This site asks a binder to cover exposed hydrocarbon while satisfying the polar groups around it. The target, a DUF2958 domain-containing protein from Streptomycetaceae, presents a loop rich in leucine and proline, beside strands bearing a phenylalanine and several acidic side chains. All structures and binding outcomes here are computed predictions, not experimental measurements.

Target sequence: MTELHSANVEPASWAWGAMPEQNRHVRGHEFYPPFADLEKIPALYATDGQSFEEKTLHIHYFTGGSDWYIAEVDPASGLAFGWARVNYPEGEWGYIHLVELEELYLTPAPRPGALSLPILVERDLDFTPTRAADIPAMAS

The starting design is an 84-residue minibinder that meets the site with two helices and the loop between them.

Starting sequence: MVKIDDNKLIIIFEKDGEKIEKTYPRPESGEEIFKELASVFKEFYGVEIDEEYKPYYVGDDKSASESSLKSLKRLAERLERLVN

Predicted structure:
């Protein structure tokens, strides 16, 4: 195992590797969880011995009718494993690139007399680690 | 601010000491919640909200409604900041 040397590394930045965060100001909160929450999330493949229903989800991201629940993460690359449904009632387990979610930035076409804001993926700040069996979206 | 429970939807906006509060029976979908939110927002602020914020998800899955609600609560917060 290679030990990281931190002579010039800011604590928050190396906890998530070199993960870009472009939209923090517009989003109004940090997209990536703080280190205290990150250290509790299993590494990729670490939950292979658990059934899907017994896996714990540690992060919930959402936008509109889309949801991403994260079970495992590699903070060096931003690759995660979890359950997602994207504008569709059925979801599936699979790999999720967190940088792609953070970068999502859609601007609706302007309409006369209508107020418009960019659409972003939000981190659910009220979410706490929850077993898949106990998450309503995943029970169907 | 948007509050919802099993029975009702409450929508509240406040600016410069003035307040609007509307209560509705719980709507069955995120699309209906968006409609009421947009209506109350227009009544209070005089500005329409772009329909692109209406949740795309159209099923009757209660879990999908909860995710749509979180997005609509965030939308209401962001809109209120923009107009205040």
């Amino acid at each position: 195992m290679t030990e990281l040397h931190s002579a010039n590394v800011e604590p928050a930045s190396w906890a998530w590797g070199a993960m870009p965060e472009q939209n923090r100001h517009v989003r109004g909160h940090e997209f990536y969880p703080p280190f205290a929450d990150l250290e509790k999330i299993p590494a990729l493949y670490a939950t292979d011995g658990q059934s899907f229903e017994e896996k714990t989800l540690h992060i919930h991201y959402f936008t509109g009718g889309s949801d991403w629940y994260i079970a495992e993460v590699d903070p060096a690359s931003g690759l995660a494993f979890g359950w997602a449904r994207v504008n569709y009632p059925e979801g599936e387990w699979g790999y999720i690139h967190l940088v792609e979610l953070e970068e999502l930035y859609l601007t609706p076409a302007p309409r006369p007399g209508a107020l418009s804001l960019p659409i972003l993926v939000e981190r659910d700040l009220d979410f706490t680690p929850t077993r898949a069996a106990d998450i309503p979206a995943m029970a169907s | 601010m948007v509050k919802i429970d099993d029975n009702k939807l409450i929508i509240i906006f406040e600016k410069d000491g003035e307040k609007i509060e509307k209560t509705y029976p719980r709507p069955e979908s995120g699309e209906e919640i968006f409609k009421e939110l947009a209506s109350v927002f227009k009544e209070f602020y005089g500005v329409e909200i772009d329909e692109e914020y209406k949740p795309y998800y159209v099923g009757d899955d209660k879990s999908a409604s909860e995710s749509s609600l979180k997005s609509l609560k965030r939308l209401a917060e962001r809109l209120e900041r923009l107009v205040n």

## Variant 1: positions 64, 66 and 68

The binder takes leucine in place of Ala64, glycine in place of Glu66 and aspartate in place of Ser68. Only Ser68 reaches the target, grazing its Gly64 and Gly65. The predicted effect is neutral, and the starting design remains the running best. Asp68 only brushes target Gly64 and the other two make no lasting contact, which probably explains the indifference.

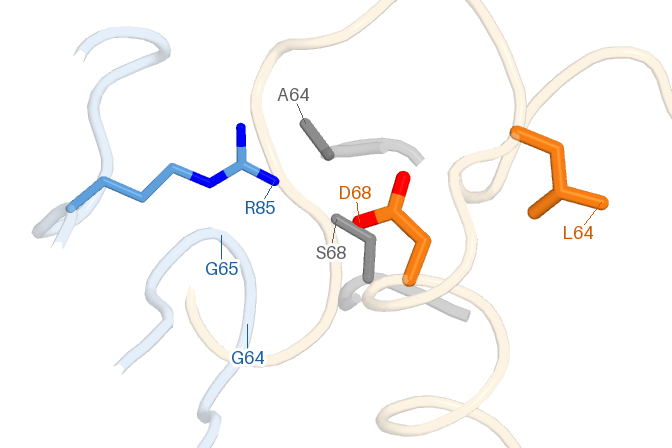
Aspartate in place of Ser68 and leucine in place of Ala64, with old side chains gray, new ones orange, and target Gly64, Gly65 and Arg85 blue. Here and below, any dashes link polar atoms that lie close in one sampled model; the text follows the consensus of the predictions, so the two can differ.

## Variant 2: positions 57 and 67

This variant has valine in place of Tyr57, which skims target Gly65, and asparagine in place of Ser67, which hydrogen-bonds to target Asp67. The modelled interaction gets weaker. Asn67 keeps that bond and adds packing on target Phe62, while Val57 grazes target Gly64 and Ile119. These contacts do not explain the loss.

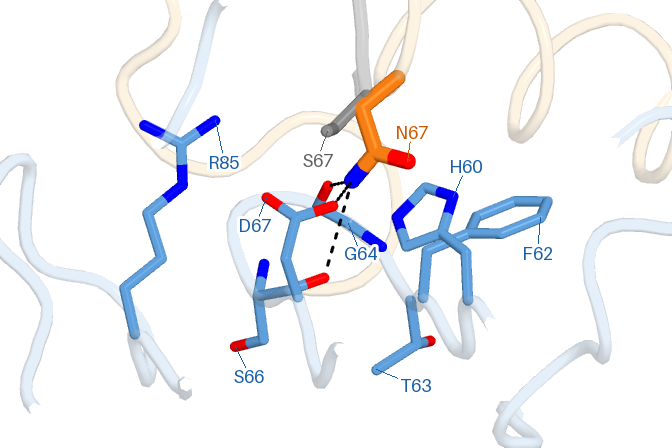
Asparagine in place of Ser67, with target Phe62 and Asp67.

## Variant 3: positions 48 and 68

Isoleucine in place of Glu48 comes with arginine in place of the peripheral Ser68. Glu48 lies against target Ala114 and shares a backbone hydrogen bond with target Leu115. The predicted effect is negative. The binder cannot be placed reliably, so no contacts reveal which replacement is responsible.

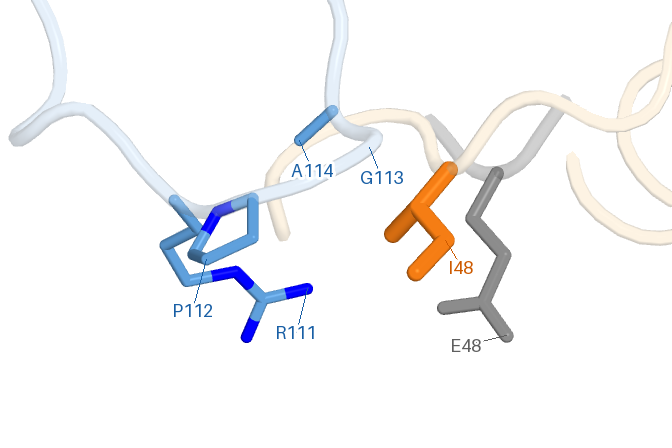
Isoleucine in place of Glu48, with target Arg111, Gly113 and Ala114.

## Variant 4: positions 78 and 82

The second helix takes leucine in place of Arg78 and alanine in place of Leu82. Arg78 loosely borders a patch including target Pro118 and Glu122, while Leu82 rests on target Leu115 and Leu117. The modelled interaction gets stronger, making this the running best.

Leu78 packs against target Pro118, Ala82 still meets target Leu115, and binder Arg81 gains a hydrogen bond to the backbone of target Val26, although binder Glu48 loses its backbone bond. Smaller side chains may let the helix settle differently, but neither replacement is tested alone.

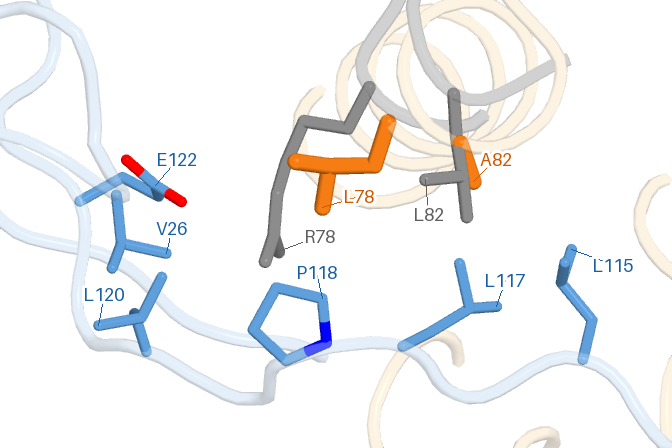
Leucine in place of Arg78 and alanine in place of Leu82, with target Leu115, Leu117 and Pro118.

## Variant 5: positions 50, 53 and 60

The binder loop receives phenylalanine in place of Asp50, histidine in place of Tyr53 and asparagine in place of Asp60. Asp50 forms a salt bridge with target Arg111, Tyr53 lies along the target loop and bonds to its backbone at Leu115 and Leu117, and Asp60's backbone bonds to target Asn87. The predicted effect is negative.

Phe50 covers much of the target loop but gives up the salt bridge, His53 retains only target Leu117 and Ile119, and Asn60 disengages. The lost interactions may outweigh the added coverage.

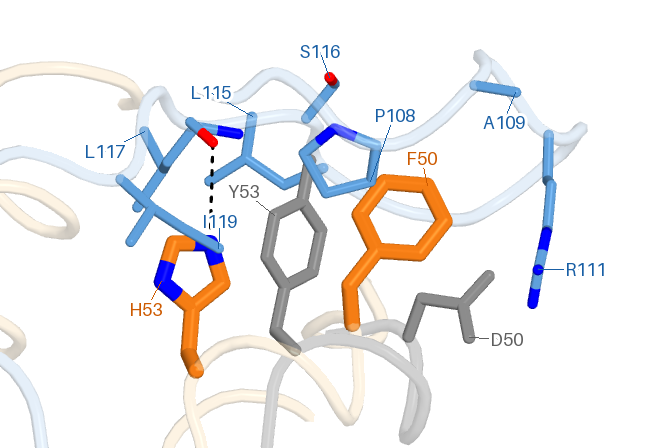
Histidine in place of Tyr53 and phenylalanine in place of Asp50, with target Arg111, Leu115 and Leu117.

## Variant 6: positions 53 and 57

Here the binder has leucine in place of Tyr53 and phenylalanine in place of Tyr57. Both tyrosines touch target Ile119 and hydrogen-bond to the target loop's backbone. A stronger modelled interaction makes this the running best.

Leu53 sits against target Leu117 and Phe57 against target Ile119. The tyrosines' bonds disappear, but binder Glu48 and Asp50 both gain backbone bonds with target Leu115. Trimming these side chains plausibly lets the two main chains pair more closely.

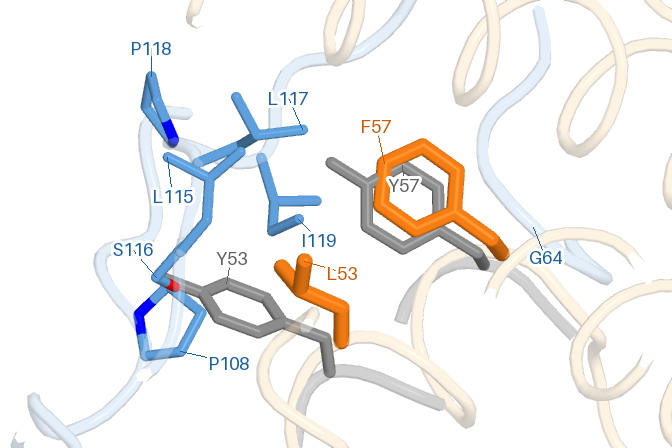
Leucine in place of Tyr53 and phenylalanine in place of Tyr57, with target Leu115, Leu117 and Ile119.

## Variant 7: positions 68 and 74

Alanine in place of Ser68 accompanies valine in place of Arg74. Ser68 skims target Gly64, whereas Arg74 forms a salt bridge with target Glu122 and bonds to the backbone of target Arg27. The modelled interaction gets much weaker. Val74 touches target Phe62 and Glu122 but can make neither polar bond, and Ala68 stays marginal. Covering a carboxylate without giving it a partner is the likely cost.

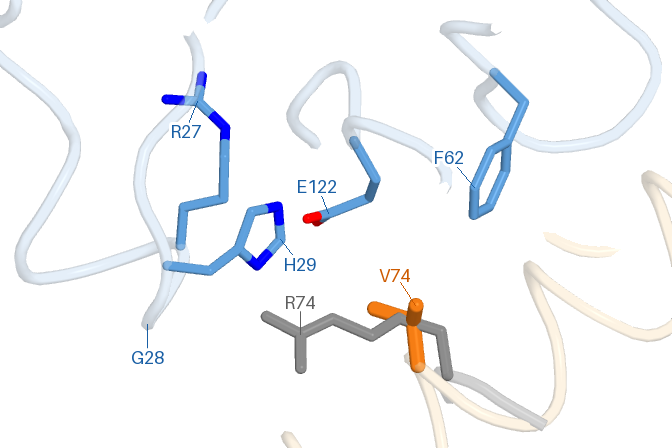
Valine in place of Arg74, with target Arg27, Phe62 and Glu122.

## Variant 8: positions 57 and 79

The replacements are methionine in place of Phe57, which contacts target Ile119, and aspartate in place of Leu79, which rests on target Leu115 and Leu117. The predicted effect is strongly negative, and no dependable binding arrangement emerges. Putting a charge against two leucines is the likelier cause, though methionine may contribute.

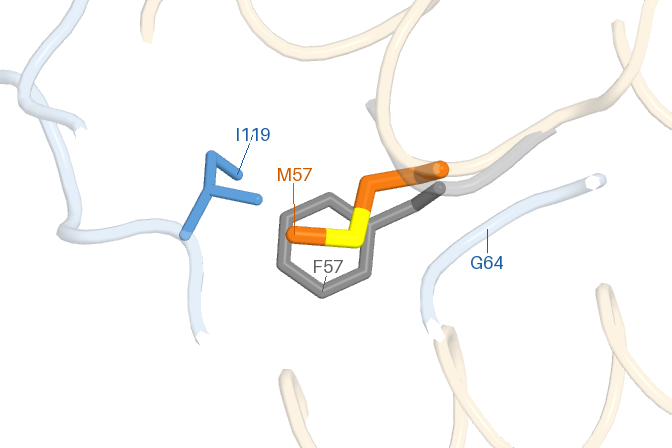
Methionine in place of Phe57, with target Gly64 and Ile119.

## Variant 9: positions 59 and 74

This variant carries alanine in place of Gly59, which grazes target Gly65, and histidine in place of Arg74, the partner of target Glu122 and Arg27. The modelled interaction weakens. Ala59 remains marginal, while His74 meets target Phe62 and hydrogen-bonds to target Glu122. Shorter and mostly uncharged, histidine probably replaces only part of what arginine supplies.

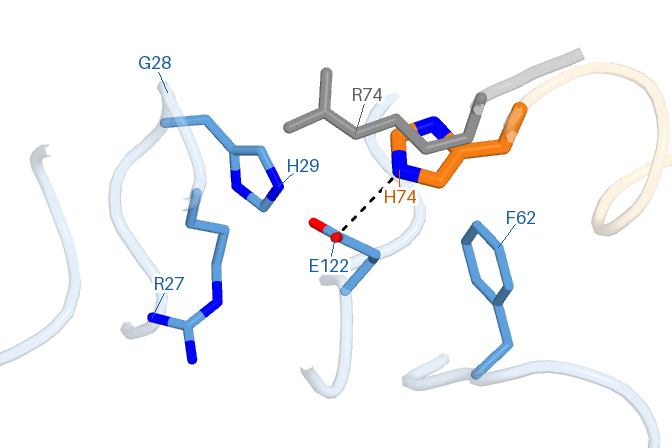
Histidine in place of Arg74, with target Arg27, Phe62 and Glu122.

## Variant 10: positions 49, 52 and 78

The binder takes valine in place of Ile49, glutamine in place of Glu52 and arginine in place of Leu78. Ile49 brushes target Ala114 and Leu115, Glu52 forms a salt bridge with target Arg111, and Leu78 now rests on target Leu117. The predicted effect is positive, and all three enter the running best.

Val49 stays peripheral. Gln52 lies against target Pro108 and Arg111 and bonds to the backbone of target Ala109. The restored Arg78 keeps leucine's contact and bonds to the backbone of target Pro118, while binder Asp50 trades its salt bridge for a hydrogen bond to target Ser116. Together, these bonds may suit the target loop better than the earlier charge pairs.

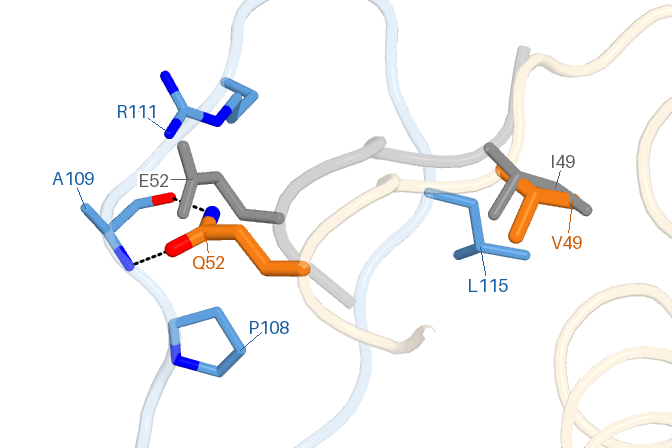
Glutamine in place of Glu52 and valine in place of Ile49, with target Pro108, Ala109, Arg111 and Leu115.

## Variant 11: positions 45 and 74

Phenylalanine in place of Tyr45, which has no lasting target contact, joins valine in place of Arg74, still bonded to target Glu122 and Arg27. The modelled interaction is about unchanged, so the running best stands.

Phe45 stays off the interface and Val74 again touches target Phe62 and Glu122, but binder Arg78 now takes over the salt bridge. Variant 7 has leucine at 78, which may be why it fares so differently.

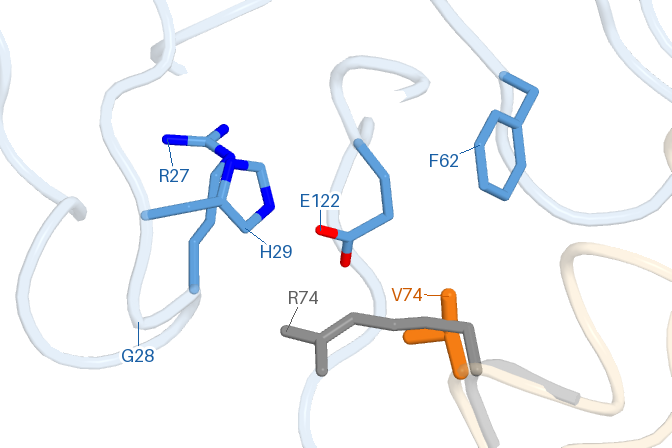
Valine in place of Arg74, beside target Phe62 and Glu122.

## Variant 12: positions 48, 72 and 74

This variant combines aspartate in place of Glu48, phenylalanine in place of Leu72 and valine in place of Arg74. Glu48 holds target Ala114 and Leu115, Leu72 makes no stable target contact, and Arg74 pairs with target Glu122. The predicted effect is negative.

Asp48 preserves the old contacts, Phe72 stays off the target, and Val74 packs as before, but binder Gln52 loses target Pro108 and Ala109. The binder loop may shift, though the responsible replacement is unclear.

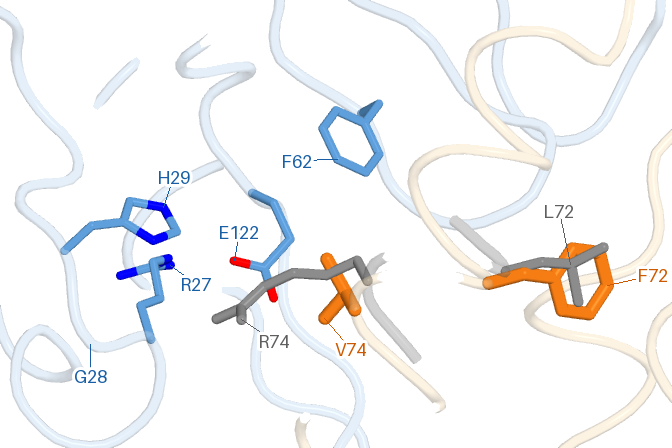
Valine in place of Arg74 and phenylalanine in place of Leu72, with target Phe62 and Glu122.

## Variant 13: positions 48 and 55

The binder loop takes threonine in place of Glu48, which meets target Ala114 and Leu115, and leucine in place of Pro55, which rests on target Gly64. The predicted effect is neutral, and neither is kept. Thr48 retains the backbone bond, which needs no particular side chain. Leu55 leaves the target, perhaps offset by binder Tyr56 settling against target Pro108 and Ile119.

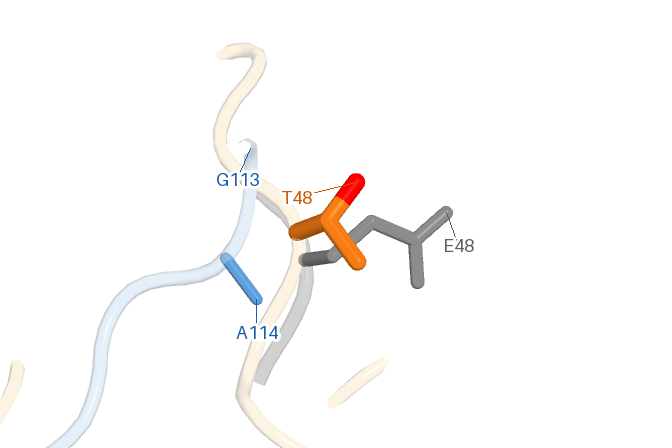
Threonine in place of Glu48, with target Gly113 and Ala114.

## Variant 14: positions 53 and 68

Methionine in place of Leu53 comes with arginine in place of Ser68. Leu53 contacts target Ser116 and Leu117, and Ser68 skims target Gly64 and Gly65. The modelled interaction holds level, leaving the running best unchanged. Met53 keeps leucine's partners, and Arg68 lies on both glycines, with a backbone bond to target Gly64. Losses elsewhere, including binder Tyr56's backbone bond, may cancel the gain.

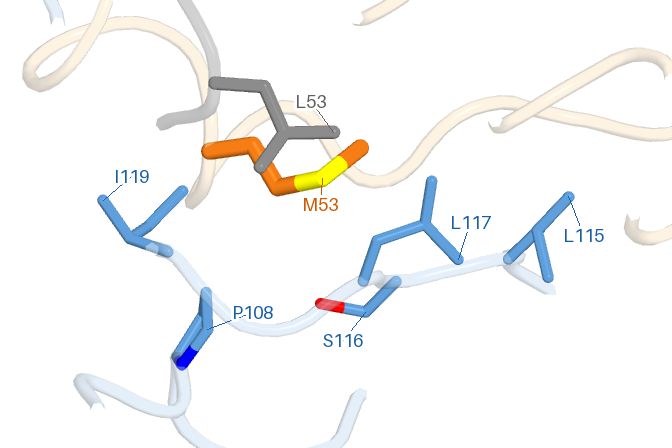
Methionine in place of Leu53, with target Ser116 and Leu117.

## Variant 15: positions 49, 58 and 78

The binder receives methionine in place of the peripheral Val49, tyrosine in place of Val58 and isoleucine in place of Arg78. Val58 rests on target Pro89, and Arg78 engages target Leu117 and Pro118. The predicted effect is strongly negative.

Met49 stays marginal, Tyr58 loses the proline contact, and Ile78 keeps its packing without the hydrogen bond. Since earlier running bests carry leucine at 78, disruption of the binder loop probably shares the blame.

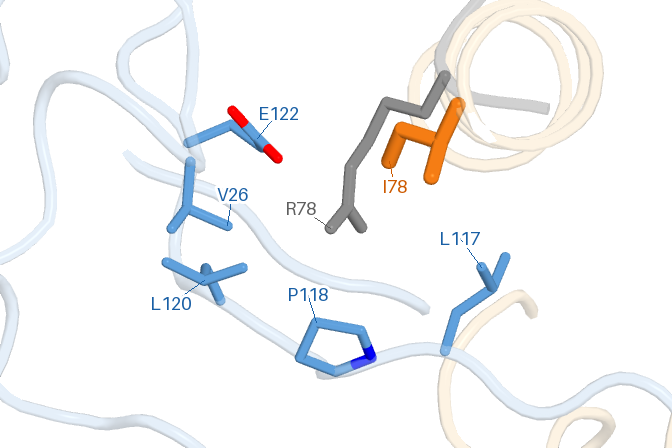
Isoleucine in place of Arg78, with target Leu117, Pro118 and Glu122.

## Variant 16: positions 71, 74 and 78

The second helix takes glutamate in place of Ser71, tyrosine in place of Arg74 and methionine in place of Arg78. The old residues bond to the target backbone at Gly64, Arg27 and Pro118, respectively. The modelled interaction becomes far weaker.

Glu71 keeps serine's bond but sits near the like charge of target Asp67. Tyr74 rests on target Phe62, and Met78 makes only glancing contacts. Repulsion and the lack of any arginine partner for target Glu122 probably compound each other.

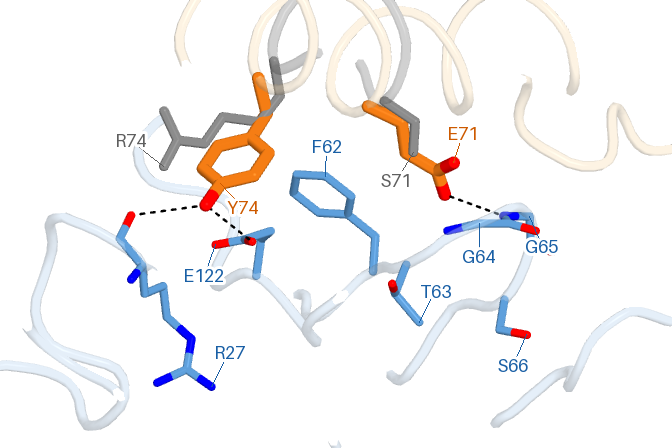
Glutamate in place of Ser71 and tyrosine in place of Arg74, with target Phe62, Gly64 and Glu122.

## The final design and what the predictions favor

Variant 10 is the overall best, with a confidently modelled interface and a far stronger predicted interaction than the start. It carries valine in place of Ile49, glutamine in place of Glu52, leucine in place of Tyr53, phenylalanine in place of Tyr57 and alanine in place of Leu82.

Final sequence: MVKIDDNKLIIIFEKDGEKIEKTYPRPESGEEIFKELASVFKEFYGVEVDEQLKPYFVGDDKSASESSLKSLKRLAERLERAVN

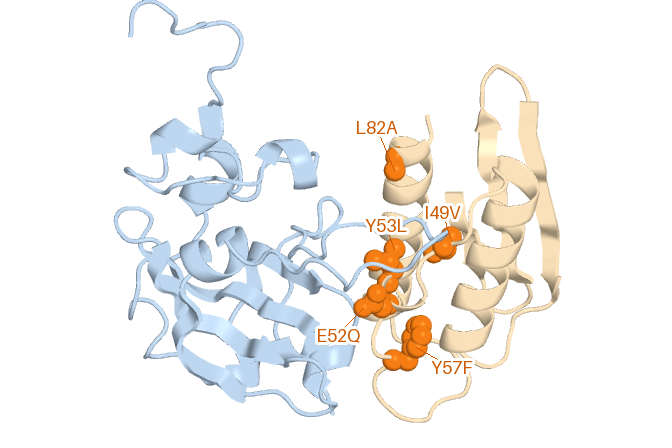
The final complex, with the target pale blue, the binder pale orange and side chains that differ from the start as orange spheres.

The predictions favor nonpolar cover for target Leu115 and Leu117, supplied by binder Phe41, Val47, Leu53, Leu79 and Ala82, with methionine also tolerated at 53. They favor backbone pairing from binder positions 48 and 50 to target Leu115, alongside Gln52's hydrogen bond and a compact Val58 against target Pro89. Because the replacements come in groups, these individual preferences are inferences.

On the acidic strands, the predictions favor positive and small polar side chains: Lys70 for target Asp124, arginine at 74 or 78 for target Glu122, and serines at 67 and 71. They argue against acidic residues at binder positions 71 and 79, against bulky aromatics at 50 and 58, and against leaving target Glu122 without a positive partner.